The surface this nanobody covers is a patch of strand, loop and short helix on a bacterial cold-shock domain (CSD) protein, running out to the C-terminal end of the chain shown, which may be one domain of a larger protein.

The target sequence is: MSDRQTGTVKWFDRVKGYGFIVQAQGPELFVHHKSVNGGHAVKQLIAGQPVSYIAAEGKLGKGMQAEHVEAL

The starting nanobody (VHH, 118 residues) is: QVQLQESGGGLVQAGGSLRLSCAASGYTSSITSMGWYRQAPGKEREFVAAINRGGTTYYADSVKGRFTISRDNAKNTVYLQMNSLKPEDTAVYYCAARVRRRGKGTYWGQGTQVTVSS

Co-folded model of the target and the binder:
């Protein structure tokens, strides 16, 4: 069911730890730093960066967000 | 670990060209992609271009058609050919290497200054 997709980081706020991904199709997708794969020291994204991710519904039905995000 | 050494920056007139190089050393077998990011004064670092192990390339929209990333696998070196340079391209350019998930994360070079005068 959950297919990996490719998109582009719109922006990512390193202080607040969240940002948005531009999808190939569909609305921009929220991403929290905890959903970015990798070690603690590298859990941040950079504007324009290509990423792969899984679009998933957030906890308690809080709408769609990006999970298992990896920089390409 | 992985070390990255950038070279090729400098001062160039608008419309000119520069070629950046980034040589990777150390535990290079774990590298899955290499690329370039840049940071202009007063701005956040932004993506420029990347090339993965399979040869797939990615470019920021602002540089498409002007910049070309390439890789010399024998030397573990990536190049960024920058043509038709504009003053807006002025920035410190950083090489980055992504490693396998077990090795985790991104390694960064120290950066090389590119200055484009009008």
């Amino acid at each position: 069911m959950s297919d990996r997709q490719t998109g582009t980081v719109k922006w990512f706020d390193r202080v607040k730890g969240y940002g948005f991904i531009v999808q190939a199709q569909g609305p921009e997708l929220f991403v929290h730093h905890k959903s970015v794969n990798g070690g603690h020291a590298v859990k941040q994204l950079i504007a324009g960066q290509p990423v792969s991710y899984i679009a998933a519904e957030g906890k308690l039905g809080k709408g769609m967000q990006a999970e298992h995000v990896e920089a390409l | 670990q992985v070390q990255l050494q950038e070279s090729g920056g400098g001062l160039v007139q608008a419309g000119g060209s520069l070629r950046l190089s980034c040589a990777a050393s150390g535990y290079t077998s774990s590298i899955t992609s290499m690329g370039w990011y840049r940071q202009a004064p007063g701005k956040e670092r932004e993506f420029v271009a990347a090339i993965n192990r399979g040869g797939t390339t990615y470019y920021a929209d602002s540089v498409k058609g002007r910049f070309t990333i390439s890789r010399d696998n024998a030397k573990n070196t990536v190049y960024l050919q920058m043509n038709s340079l504009k003053p807006e391209d002025t920035a410190v350019y950083y090489c980055a290497a992504r490693v396998r998930r077990r090795g985790k994360g991104t390694y960064w070079g120290q950066g090389t200054q590119v200055t484009v005068s009008s």

All structures and effects on binding here are a prediction model's educated guesses, and none has been measured. Numbering runs sequentially along each chain and follows no antibody scheme.

At the start, the binder's framework supplies much of the interface. Its Tyr37 and Trp108 rest on target Ile46, and Tyr37 also hydrogen-bonds to target Gln49. Binder Phe47 makes a main-chain hydrogen bond with the backbone of target Ala47 and lies across Gly48, Gln49 and Pro50. Each step is built on the best design so far and compared with it.

Step 1 combines Ser33Ile in CDR1 with Arg98Ile in CDR3. Ser33 only grazes target Leu72, while Arg98 lies against target Ala71 and hydrogen-bonds to its backbone. The variant ranks lower, and the model cannot place it on the target with confidence. Isoleucine has no side-chain donor to replace that hydrogen bond, which is a plausible cost, though either substitution could be responsible.

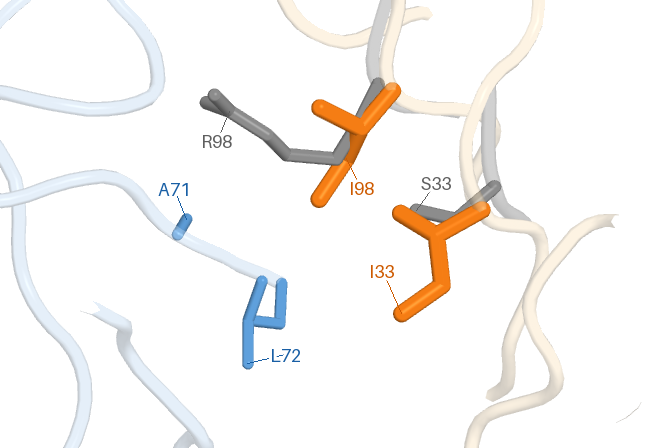
Arg98Ile and Ser33Ile near target Ala71 and Leu72, with old side chains in gray, new ones in orange and target residues in blue. Dashes in these pictures mark polar contacts in a single prediction; the text goes by what most predictions agree on, which may be fewer bonds.

Step 2 tries Tyr58Lys and Arg98Met. Tyr58, in CDR2, lays its ring on target Pro50 and Leu72, and Arg98 holds the backbone of target Ala71. By the model, this design is less likely to bind. No reliable pose emerges. Lysine is presumably a poor stand-in for a ring on a nonpolar patch, and methionine keeps much of arginine's length without its charge or donors.

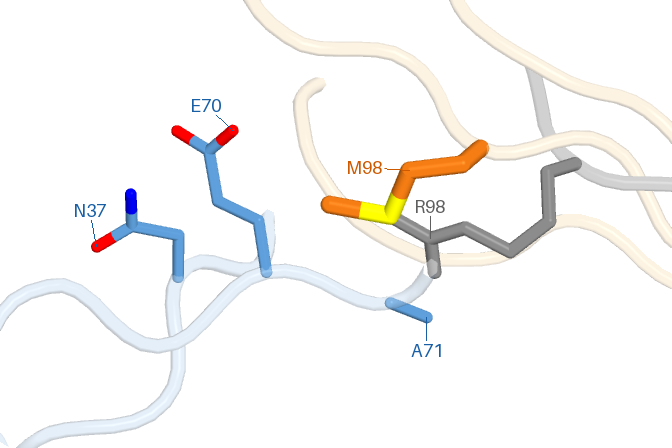
Arg98Met with target Asn37, Glu70 and Ala71.

Step 3 makes two CDR3 substitutions, Arg98Glu at the contact with target Ala71 and Arg101Lys at a residue that just brushes target Glu70. The result is expected to be a weaker binder, and its placement is uncertain. Glutamate cannot donate a hydrogen bond to a backbone carbonyl, and it may also be repelled by the nearby Glu70.

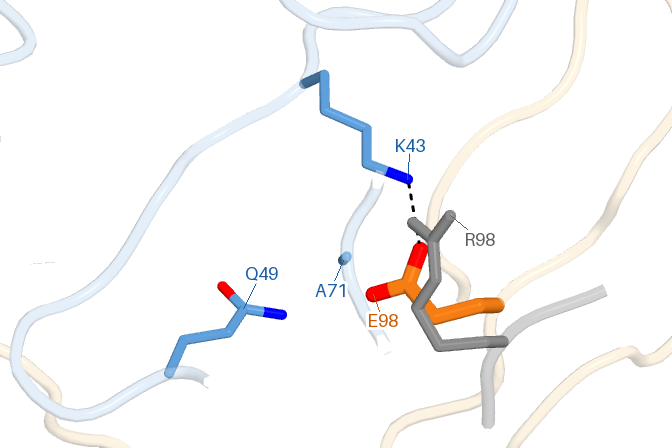
Arg98Glu with target Lys43, Gln49 and Ala71.

In step 4, Ser33Trp and Arg101Tyr put aromatic rings at two positions that make only glancing contact, with target Leu72 and Glu70 respectively. The design ranks lower. There is no trustworthy complex to inspect, but since neither old residue contributes much contact, the added bulk is a reasonable suspect.

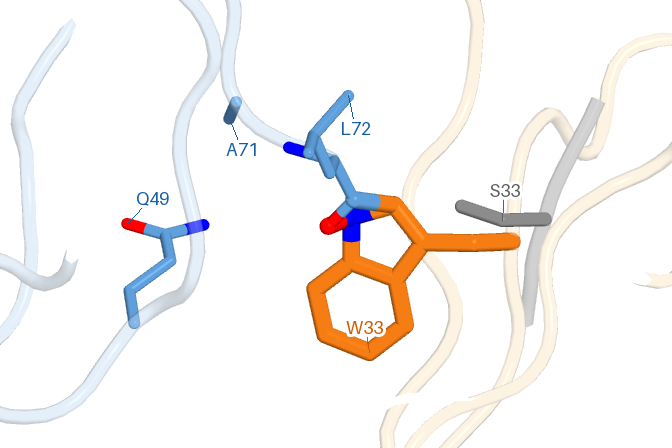
Ser33Trp with target Gln49, Ala71 and Leu72.

Step 5 changes the same two lightly engaged residues with Ser33Gly and Arg101Lys. It ranks about the same, so the starting design stays. Neither new residue keeps a steady hold on the target, suggesting that the original touches on Leu72 and Glu70 are dispensable. Because Arg101Lys is tolerated here, Arg98Glu becomes the likelier culprit in step 3.

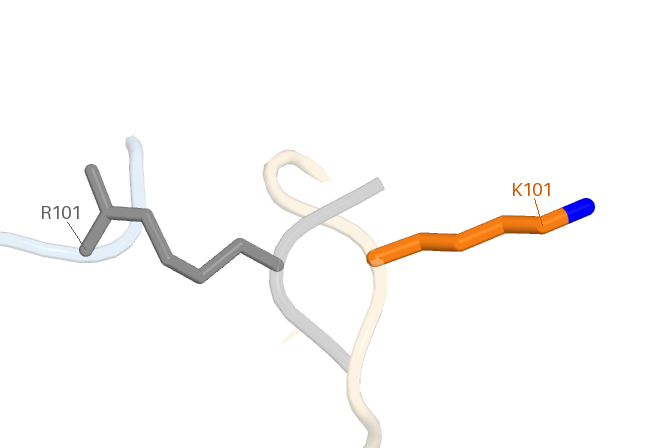
Arg101Lys, with the old binder laid onto the new pose and no target residue near enough to draw.

Step 6 pairs Arg98Phe with Arg101Leu, replacing the arginines next to target Ala71 and Glu70. The model finds binding less likely and settles on no clear arrangement. Two positive charges leave a loop that faces an acidic residue, and phenylalanine cannot supply the side-chain hydrogen bond. Either loss could matter.

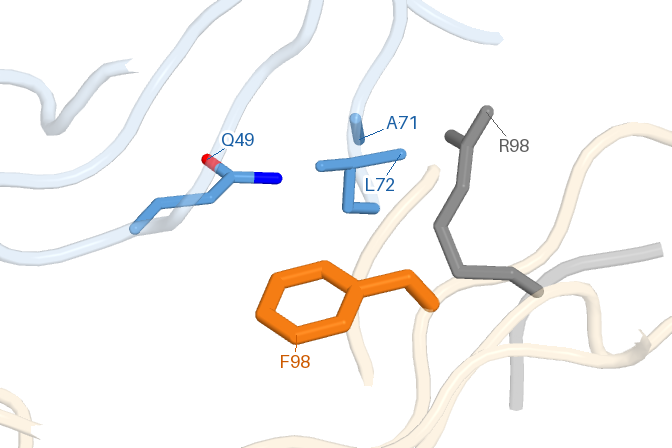
Arg98Phe with target Gln49, Ala71 and Leu72.

Step 7 moves along CDR3 with Gly105Glu and Thr106Leu. Gly105 lightly touches target Val42, and Thr106 has no consistent partner. This variant ranks lower, with no dependable pose. A charged side chain may fit badly where glycine sits beside a valine, but its effect cannot be separated from the leucine's.

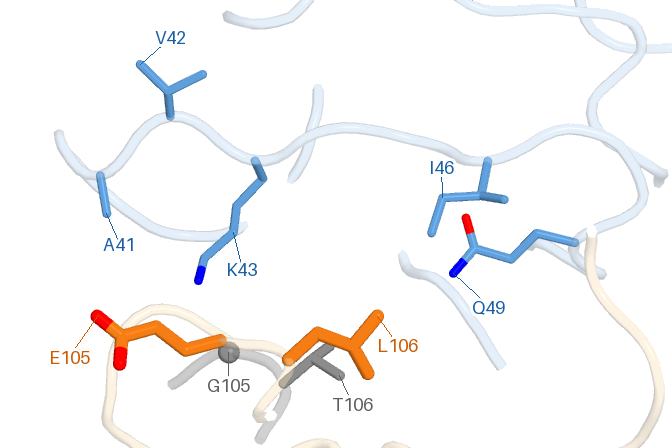
Gly105Glu and Thr106Leu with target Ala41, Val42, Lys43, Ile46 and Gln49.

Step 8 introduces Ser33Phe and Arg101Ser, again at the faint contacts with target Leu72 and Glu70. A weaker binder is expected, and the model is unsure where it sits. Isoleucine, tryptophan and phenylalanine at binder position 33 all appear in lower-ranked designs while glycine is tolerated. That hints at limited room, although each comes with a second substitution.

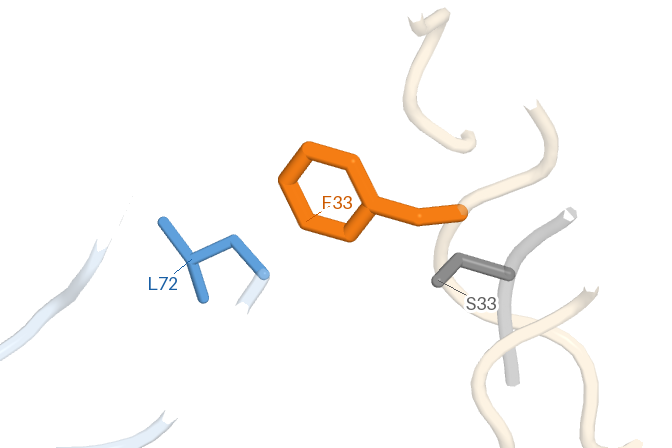
Ser33Phe beside target Leu72.

Step 9 applies Tyr58Val, at the ring covering target Pro50 and Leu72, and Arg98Tyr, at the contact with target Ala71. The pair ranks lower and yields no convincing complex. Valine is probably too short to span the same patch, while tyrosine offers a hydroxyl but lacks arginine's charge and flexibility.

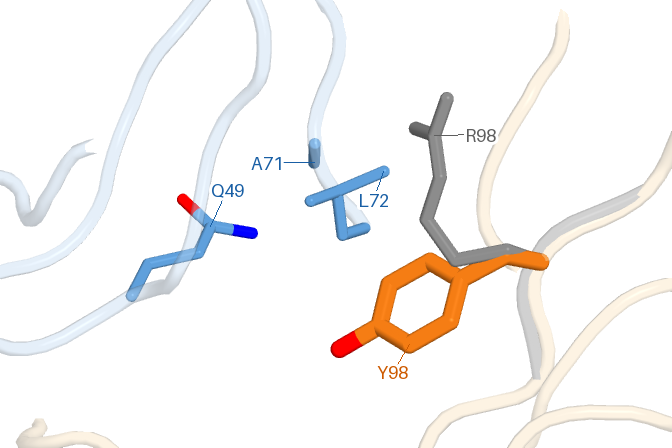
Arg98Tyr with target Gln49, Ala71 and Leu72, the variant laid onto the earlier design's pose.

Step 10 consists of Arg101Pro and Lys104Arg. Arg101 skims target Glu70, and Lys104 makes no lasting contact. Predicted binding is essentially unchanged, and neither substitution is kept. Neither new residue engages the target steadily. Tolerance even of proline suggests that position 101 asks little of its side chain, while the exchange at 104 simply preserves the charge.

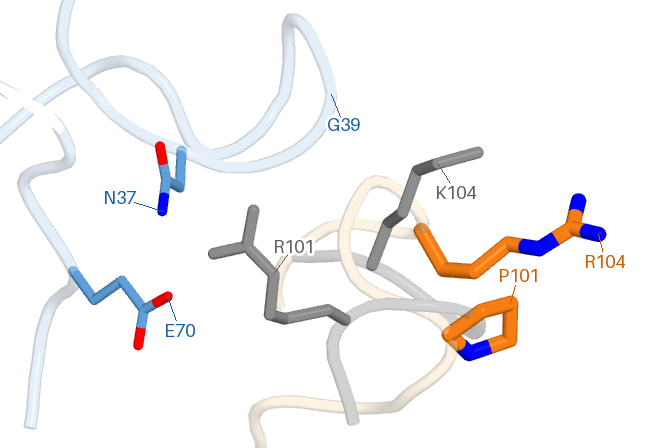
Lys104Arg and Arg101Pro with target Asn37, Gly39 and Glu70.

Step 11 joins Arg98Phe, at the hydrogen bond to target Ala71, with Thr106Pro, at a residue without a steady contact. By the model, the variant is less likely to bind, and its position is unresolved. The missing donor at 98 is again a candidate, and proline could also distort the base of CDR3.

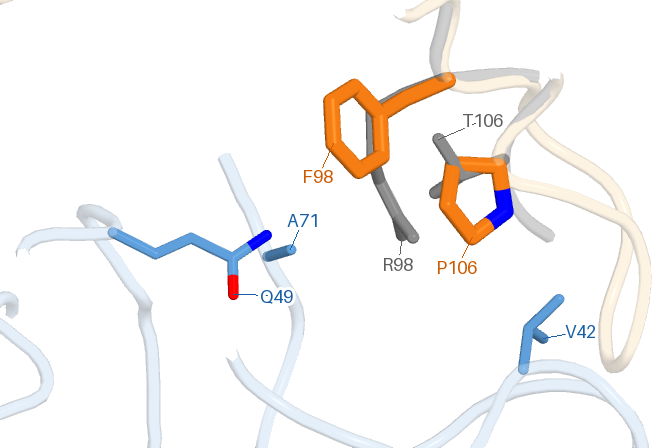
Arg98Phe and Thr106Pro with target Val42, Gln49 and Ala71, the variant laid onto the earlier design's pose.

Step 12 uses Tyr58Arg and Thr106Met, replacing the ring on target Pro50 and Leu72 along with the unengaged threonine. It ranks lower, and the model offers no firm pose. Lysine, valine and arginine at 58 have each accompanied a drop, which fits a preference for a flat ring there without proving one.

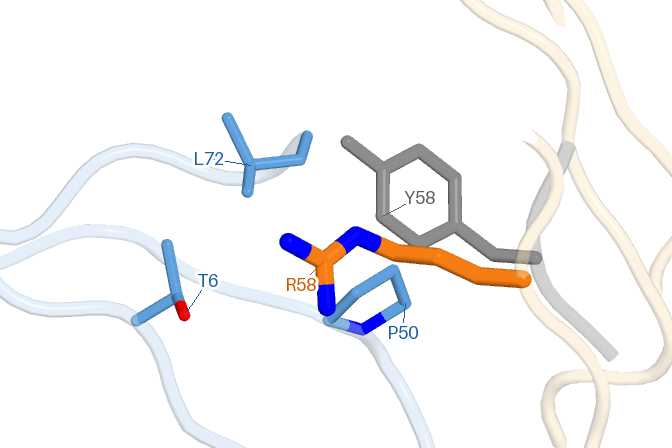
Tyr58Arg with target Thr6, Pro50 and Leu72.

Step 13 brings Asn52Leu in CDR2 and Gly105Asn in CDR3. Asn52 has no stable target contact, and Gly105 grazes target Val42. This design ranks far higher and becomes the best design so far, with both substitutions carried forward.

Leu52 now sits against target Leu72, and Asn105 lightly touches target Asn37 and Gly38. Elsewhere, binder Tyr37 adds packing against target Gln49, and binder Tyr58 reaches target Thr6. Burying one leucine against another is an attractive explanation, and the added contacts suggest that the whole binder seats more closely. Still, the two substitutions arrive together, so Asn105 may share the credit.

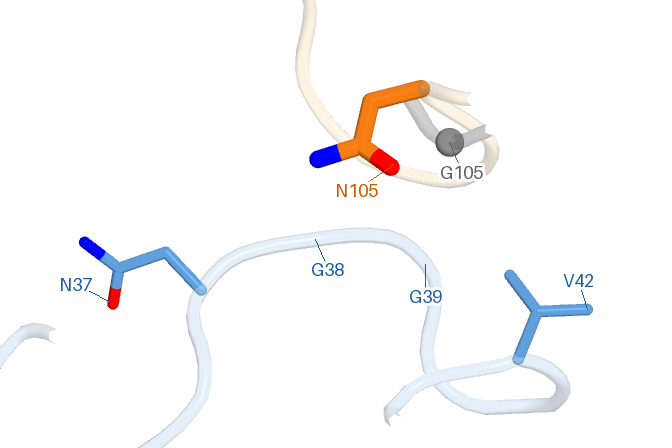
Gly105Asn with target Asn37, Gly38, Gly39 and Val42.

Step 14 tests Leu52Phe and Gly103Glu. Leu52 rests on target Leu72, and in this design binder Gly103 forms a main-chain hydrogen bond with the backbone of target Gly39. The variant is expected to be a much weaker binder and cannot be placed reliably. The ring may be too large for the leucine's spot, or a side chain at 103 may obstruct the close approach of the two backbones.

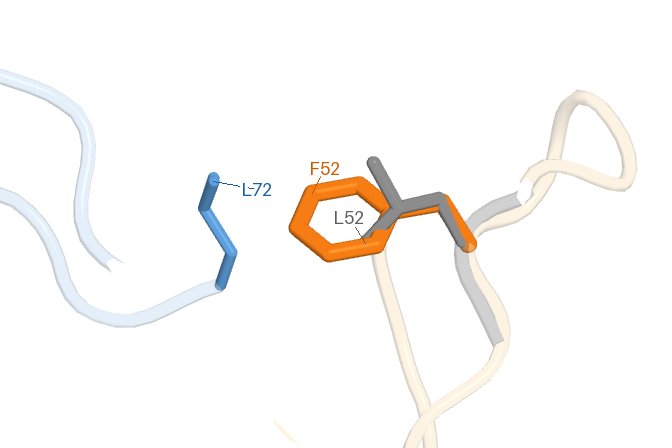
Leu52Phe beside target Leu72, the variant laid onto the earlier design's pose.

Step 15 alters the same contacts with target Leu72 and Gly39 through Leu52Trp and Gly103Leu. Binding is far less likely, by the model, and no credible pose appears. Both a charged and a nonpolar replacement at 103 now accompany a large drop. Glycine's small size and backbone freedom may be needed, but both variants also carry an aromatic residue at 52.

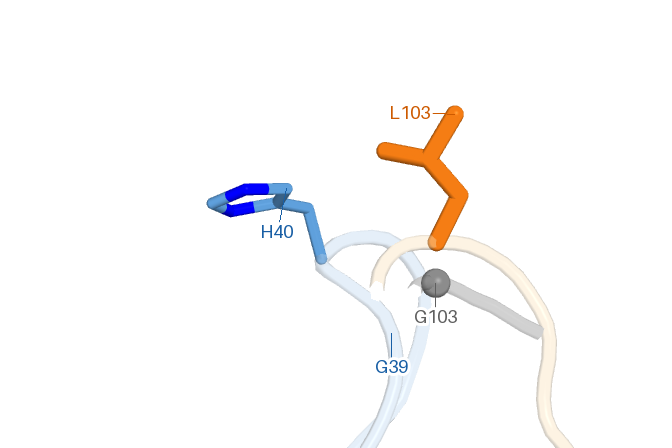
Gly103Leu with target Gly39 and His40.

Step 16 makes Arg53Lys in CDR2 and Lys104Leu in CDR3. Arg53 has no regular contact, and Lys104 only brushes target Gly39. The design ranks higher, so both substitutions join the best design so far.

Lys53 still has no steady partner, whereas Leu104 leans on target Glu70. Binder Arg100 gains a salt bridge to that glutamate, and binder Arg98 now hydrogen-bonds to the backbone of target Leu72, although the bond from binder Tyr37 to target Gln49 is lost. The gains cluster in CDR3, so the leucine may help settle the loop against the target's C-terminal stretch. An indirect contribution from Lys53 remains possible.

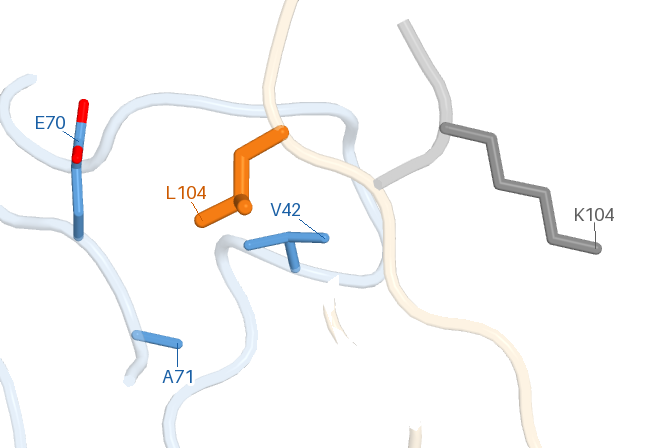
Lys104Leu with target Val42, Glu70 and Ala71, the old binder laid onto the new pose.

Step 17 couples Leu52Tyr, at the contact with target Leu72, to Thr106Arg, at a threonine that now just reaches target Val42. It ranks far lower, without a well-defined complex. Every aromatic residue tried at 52 has come with a large drop, this time with Gly103 intact, which strengthens the case for crowding there. Arginine's charge beside a nonpolar valine could also hurt.

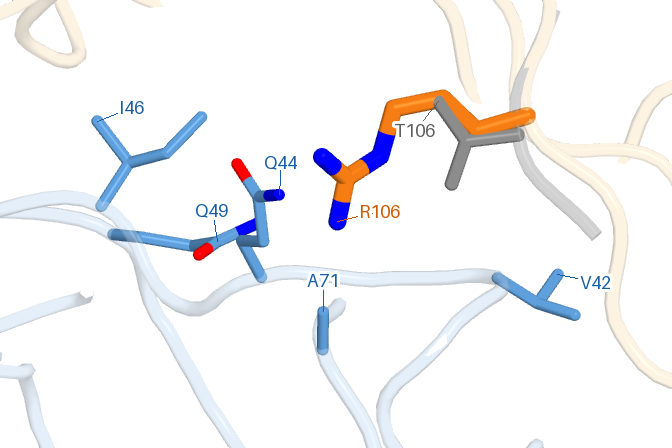
Thr106Arg with target Val42, Gln44, Ile46, Gln49 and Ala71.

Step 18 tries Arg98Phe and Leu104Met. Arg98 lies along target Ala71 and Leu72 and bonds to the latter's backbone, while Leu104 contacts target Glu70. The model expects a weaker binder, and the variant is set aside.

Here the contacts can be read. Phe98 keeps the packing on both residues but loses the hydrogen bond. Met104 stays on Glu70 and adds a backbone hydrogen bond with target Gly39, and binder Tyr37 regains its bond to target Gln49. A drop despite those gains suggests that packing alone is insufficient at 98, and that the donor or its positive charge matters.

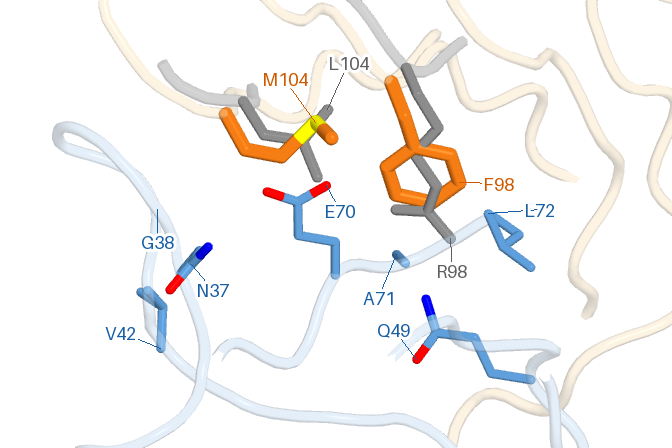
Leu104Met and Arg98Phe with target residues including Val42, Glu70, Ala71 and Leu72.

Step 19 combines Arg98Lys with Thr106Ile. Arg98 has its packing on target Ala71 and Leu72 and its hydrogen bond to the Leu72 backbone, and Thr106 makes slight contact with target Val42. By the model, this design is more likely to bind, and both substitutions are kept.

Lys98 preserves the arginine's contacts, including the hydrogen bond, and also reaches Val42. Ile106 covers Ala41 and Val42 on the target's short helix. Binder Tyr37 recovers its bond to target Gln49, while binder Leu104 leaves target Glu70. Lysine presumably works because it remains a flexible, positively charged donor, and isoleucine keeps threonine's branched shape while offering more nonpolar surface. Their separate contributions are unknown.

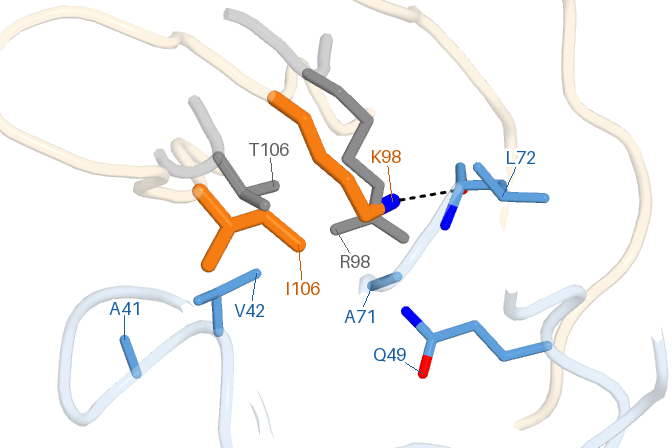
Arg98Lys and Thr106Ile with target Ala41, Val42, Gln49, Ala71 and Leu72.

The design from step 19 is the best overall. It carries Asn52Leu, Arg53Lys, Arg98Lys, Lys104Leu, Gly105Asn and Thr106Ile, ranks far higher than the start, and has a confidently predicted interface.

Its sequence is: QVQLQESGGGLVQAGGSLRLSCAASGYTSSITSMGWYRQAPGKEREFVAAILKGGTTYYADSVKGRFTISRDNAKNTVYLQMNSLKPEDTAVYYCAAKVRRRGLNIYWGQGTQVTVSS

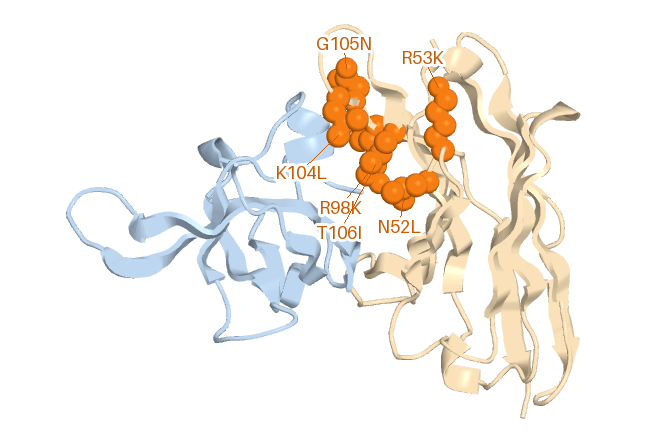
The whole final complex, with the target in pale blue, the binder in pale orange and side chains that differ from the start as orange spheres.

For this target, the predictions favor an aromatic framework face over the stretch from Ile46 to Pro50, supplied by binder Tyr37, Phe47 and Trp108, although none of these is varied here. They also favor nonpolar cover for target Leu72, from a leucine at binder position 52 and a tyrosine at 58 that extends over target Thr6 and Pro50.

In CDR3, the preferred residue at 98 is a long, positive hydrogen-bond donor, lysine or arginine, that reaches the target's C-terminal backbone. Binder Arg100 pairs with target Glu70. Aliphatic side chains at 104 and 106 cover target Val42, with Ile106 also on Ala41 and the Leu104 backbone bonded to Gly39. Glycine at 103 and asparagine at 105 are worth keeping, while position 101 appears more forgiving.

The predictions argue against aromatic residues at 52, bulk at 33, replacing Tyr58 or Gly103, and neutral or acidic residues at 98, and more tentatively against glutamate at 105 or arginine at 106. Since every step changes two residues, the preferences that recur with different partners, especially those at 98, deserve the most weight.